The target is thioredoxin from Bacteroidia.

Target sequence: MLYTNLNHIESAEEYARILNENENVTIICGRMGPLCIPVYRIAEELEQKYSHVKIYDMEYDNPESYFFHALPEVQNLMEIPFTIYYKNGEVVKATAGLQTKNQIIAILDKEFAAPVNA

Starting minibinder: SKEELRKIIREALKKIKPKNEEEVEEKMEKLLEKFLAELEGIGESDKKGISKLVYKSIRTIQKALAKMNVKISQALLLVVLIAAARLHYAERQ

All structures and binding effects here are model predictions, and experiments might show something different.

What happens when the binder takes Y55W, L78A and R86F together? The mutant is expected to hurt binding, so the starting design remains the current lead. Binder Y55 hydrogen-bonds to the backbone of target F67 and packs against F67, A70 and L71. L78 rests on target Y15, and R86 forms a salt bridge with target E64. The mutant has no reliable pose, and no single mutation can be blamed.

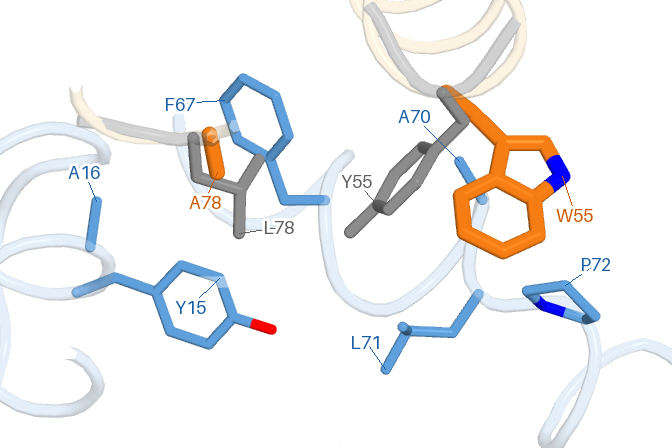
Y55W and L78A overlaid on the earlier pose near target Y15, F67, A70 and L71, with old side chains gray, new ones orange and target residues blue. Dashes in these pictures mark polar contacts in a single prediction; the discussion ignores those that don't recur across predictions.

How do K15A, Q62Y and A75I fare? They are expected to hurt, and the mutant cannot be placed with confidence. Binder K15 and Q62 only graze the target, but A75, in helix 4, nestles against target L19, N20 and G89, with a backbone hydrogen bond to G89. Isoleucine may be too bulky for so close an approach.

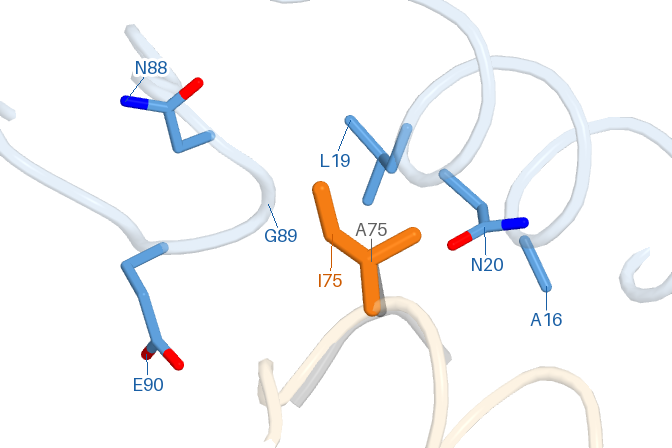
A75I overlaid on the earlier pose near target L19, N20 and G89.

What does V54A do in binder helix 3? It is expected to help greatly and becomes the current lead. Both valine and alanine pack against target F67, so that contact alone does not explain the gain. Alanine favors helices and may also leave the ring more room than branched valine does.

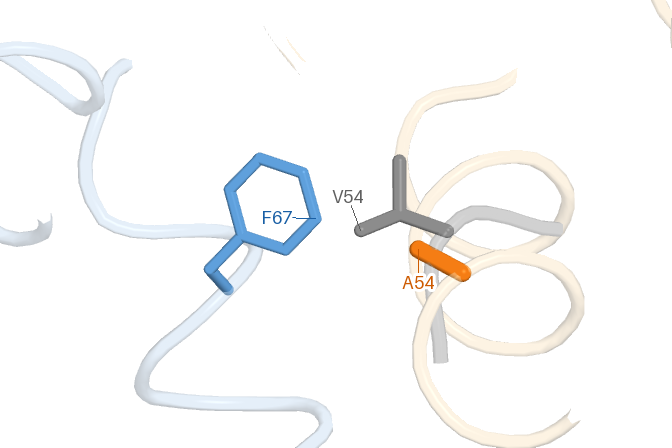
V54A beside target F67.

What follows from adding K15I, S51D and L78F? These should hurt badly. In the current lead, binder S51 lies against target Y66 and F67, while L78 meets Y15, A16 and F67. No convincing pose emerges for the mutant. A charge beside aromatic rings and a larger side chain at 78 are both plausible causes.

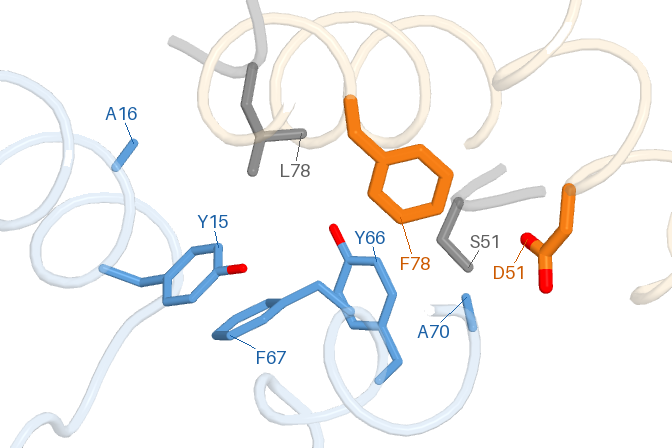
L78F and S51D near target Y15, A16, Y66 and F67.

And A54G with A75V and L78M? The prediction is that they hurt considerably, and the pose is uncertain. Glycine removes the binder methyl group touching target F67 and can loosen a helix. Valine may crowd target L19 and G89, and methionine is more flexible than the leucine lying on target Y15.

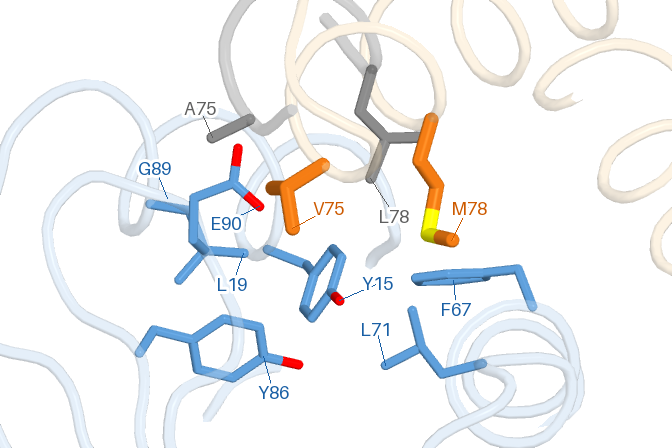
A75V and L78M near target Y15, L19, F67 and G89.

How does the binder respond to S51A, A54V and A75G? This trio is expected to hurt a great deal. Binder A51 keeps its contacts with target Y66 and F67, and V54 still meets F67, but G75 only brushes the target and loses the backbone hydrogen bond to G89. Since A54V also reverses the earlier gain, glycine need not be the whole cause.

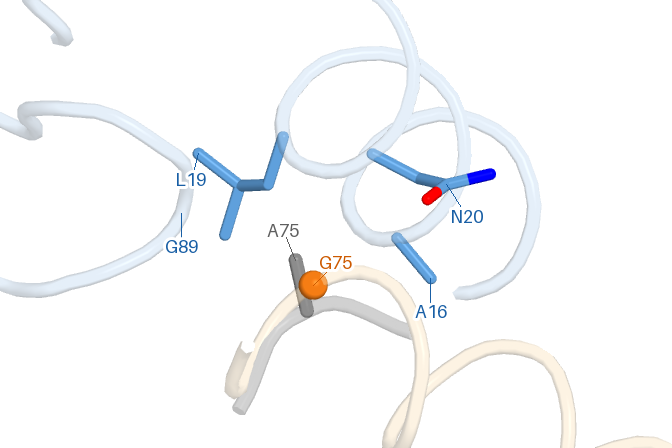
A75G near target A16, L19, N20 and G89.

What comes of K47M, S73T and Q74L? Together they are expected to help, and the mutant becomes the current lead. Binder K47 packed only on target Y66, whereas M47 spreads over P63, E64, Y66 and F67, a shape that plausibly suits a flexible, nonpolar side chain. Binder T73, in a loop, settles on target G89, and L74 keeps the backbone hydrogen bond to E90.

Elsewhere, binder K48 gains packing on target Y66, S51 a hydrogen bond to the Y66 backbone, and R86 a renewed salt bridge with E64. Binder A54 and L76 stop packing on F67 and N20, respectively. The credit belongs to the group.

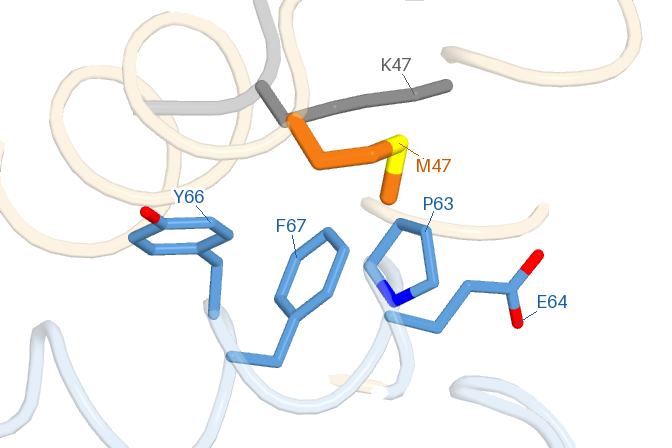
K47M against target P63, E64, Y66 and F67.

What is the effect of Q62R alone? It is expected to hurt severely. Binder Q62, in helix 3, just reaches target E90, and arginine could in principle pair with that acid. Yet the mutant has no dependable pose, and the contacts offer no explanation.

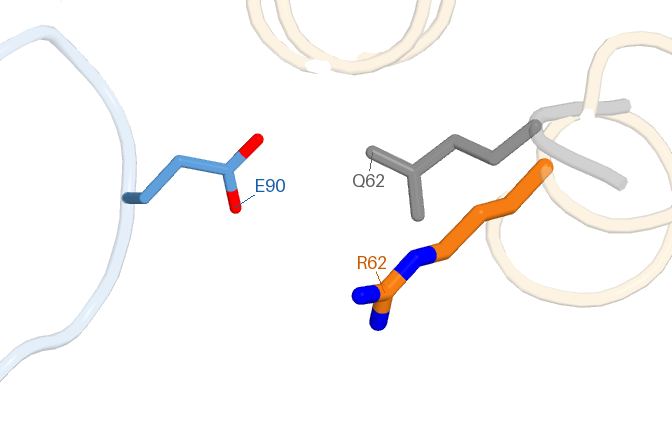
Q62R overlaid on the earlier pose beside target E90.

What about Y55W by itself? Predicted binding is badly hurt. Binder W55 packs on target L71 and P72, giving up tyrosine's contacts with F67 and A70 and its hydrogen bond to the F67 backbone. Tyrosine's particular shape and hydroxyl group seem to matter more than aromatic bulk.

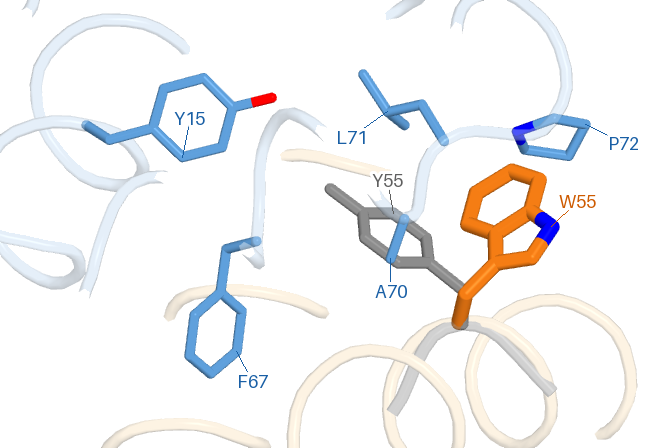
Y55W near target F67, A70, L71 and P72.

How do T73I, V79I and I82A work out? They are expected to hurt heavily, leaving the placement unresolved. Binder T73 touches target G89, V79 lies on A16 and N20, and I82 covers A12, E13 and F67. Enlarging one helix 4 side chain while shrinking another may spoil the fit.

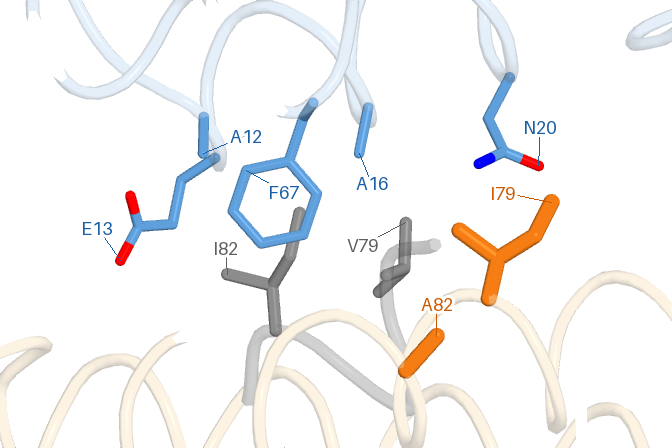
I82A and V79I overlaid on the earlier pose near target A12, E13, A16, N20 and F67.

What does I82S do on its own? It should hurt a lot. Binder S82 makes no steady contact where isoleucine covered target A12, E13 and F67, and binder R86 loses its salt bridge with E64. The position appears to need a sizable nonpolar side chain, which may also steady the neighboring turn of helix.

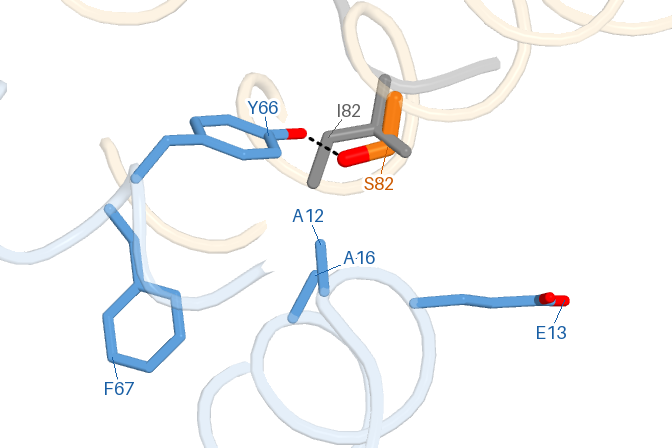
I82S near target A12, E13 and F67.

Where does R86I leave the design? It is expected to hurt sharply. In the current lead, binder R86 forms salt bridges with target E13 and E64. Isoleucine has neither the charge nor the reach, which probably explains why no trustworthy pose is found.

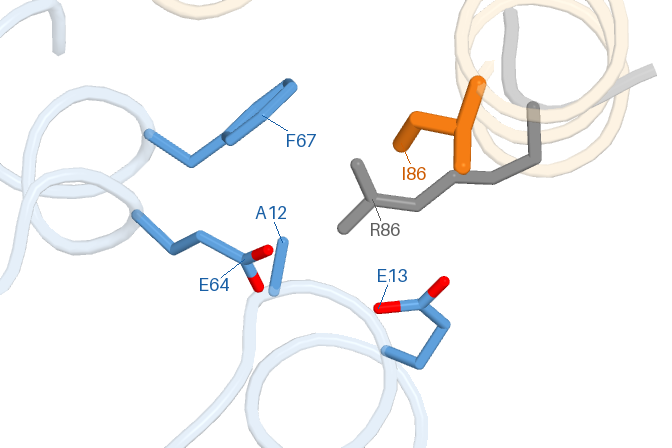
R86I overlaid on the earlier pose near target E13 and E64.

What results from K48R, I82V and R86A? The combination is predicted to hurt substantially, with no clear binding position. It alters the binder lysine lying on target Y66, shortens the side chain over A12, and removes the charge facing E13 and E64. Given R86I, the lost arginine is a likely contributor.

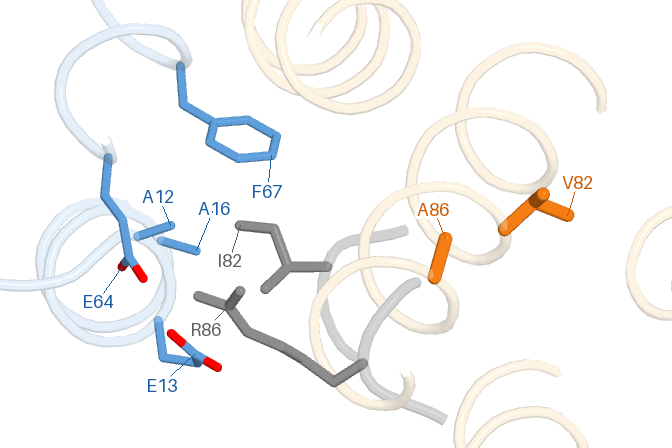
I82V and R86A overlaid on the earlier pose near target A12, E13, E64 and F67.

How does the design take A54W, I72R and R86Y? These are expected to hurt greatly, and the pose is doubtful. Binder A54 and I72 only skim target F67 and E90, respectively. Tryptophan may crowd F67, and tyrosine cannot replace the salt bridges of binder R86.

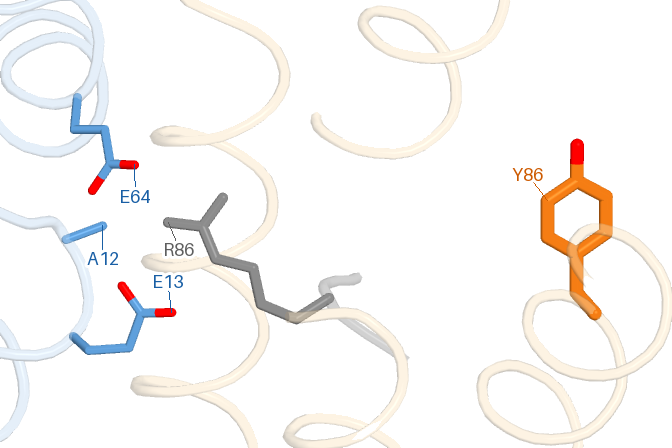
R86Y overlaid on the earlier pose near target A12, E13 and E64.

What does R92N change? It is expected to make little difference, and the current lead stays. Near the end of binder helix 4, neither arginine nor asparagine holds a steady contact with the target.

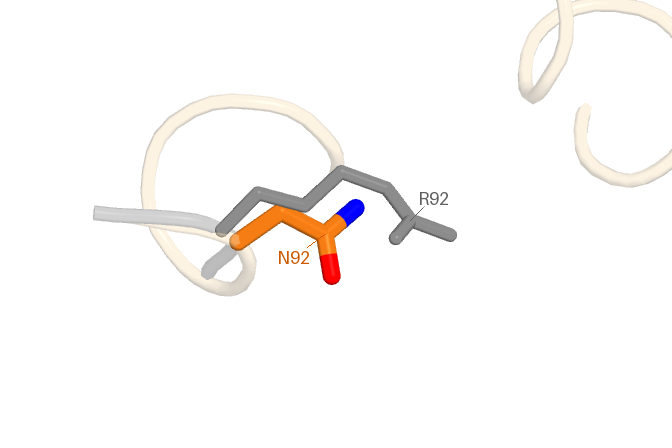
R92N, with no target residue close enough to draw.

What do K48M, Y55V and A75H bring? The model expects them to hurt severely and gives no firm pose. Binder K48 packs on target Y66, and methionine might do likewise. But valine cannot supply the hydrogen bond from binder Y55 to target F67, and histidine may not fit beside target L19 and G89.

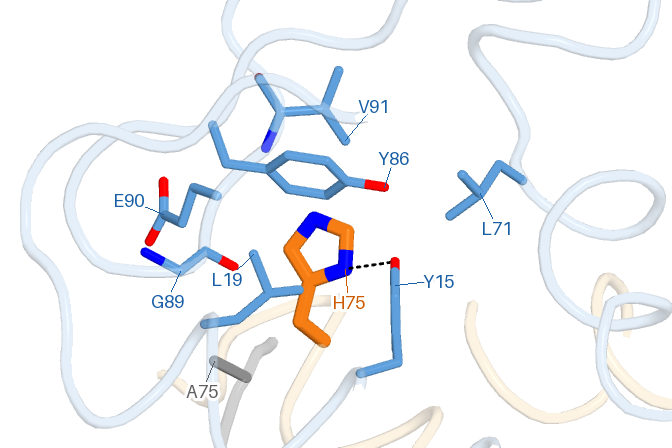
A75H near target Y15, L19, G89 and E90.

How do K63E, T73S and I82V compare with the current lead? They are expected to hurt a great deal. Binder position 63 has no steady target contact either way, and S73 only brushes target N88, G89 and E90. V82 still packs on A12, E13 and F67, but binder R86 loses its salt bridges with E13 and E64. The shorter side chain at 82 may contribute, as I82S also disturbs R86.

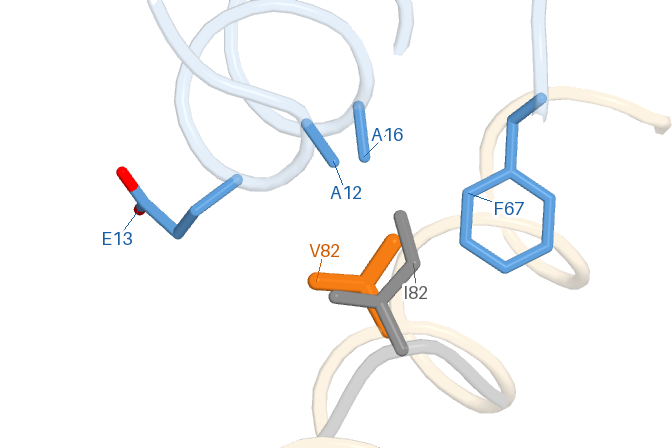
I82V near target A12, E13, A16 and F67.

What happens with K52Q, S57Y and Q62R together? They are expected to help, and the mutant becomes the current lead. Binder R62 forms a salt bridge with target E90, and R86 adds packing on E13. Q52 drops lysine's faint touch on target A70, and position 57 makes no steady contact before or after. Because Q62R alone is predicted to hurt badly, arginine here seems to depend on one or both companions, in a way the contacts do not reveal.

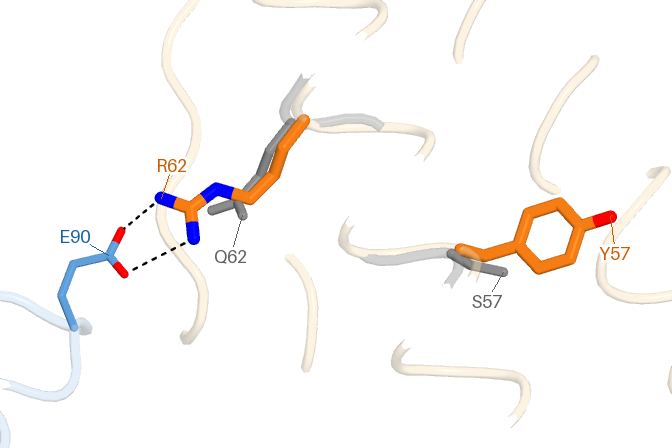
Q62R and S57Y, with target E90.

That mutant is the best overall, carrying K47M, K52Q, V54A, S57Y, Q62R, S73T and Q74L. Its interface is confidently modelled, and it is expected to bind far better than the starting design.

Final sequence: SKEELRKIIREALKKIKPKNEEEVEEKMEKLLEKFLAELEGIGESDMKGISQLAYKYIRTIRKALAKMNVKITLALLLVVLIAAARLHYAERQ

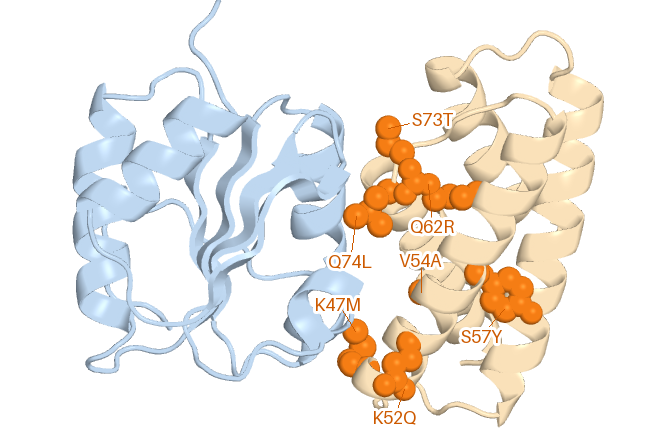
The final complex, with the target pale blue, the binder pale orange and side chains that differ from the start as orange spheres.

For this target, the predictions favor a binder whose helix 3 covers target Y66 and F67 with methionine at 47, lysine at 48, serine at 51 and tyrosine at 55. Alanine is preferred to valine at 54. In helix 4, they favor alanine at 75, with the binder backbone at 74 and 75 hydrogen-bonding to target G89 and E90. Nonpolar L78, V79 and I82 then lie along the target helix from A12 to N20. Binder R86 supplies a long, positive side chain for target E13 and E64, while R62 pairs with E90 but is favored only alongside K52Q and S57Y.

The predictions argue most directly against tryptophan at binder position 55, serine at 82 and isoleucine at 86. Every replacement of A75 or L78 also fares worse, though always in company with other mutations, so those warnings are less certain.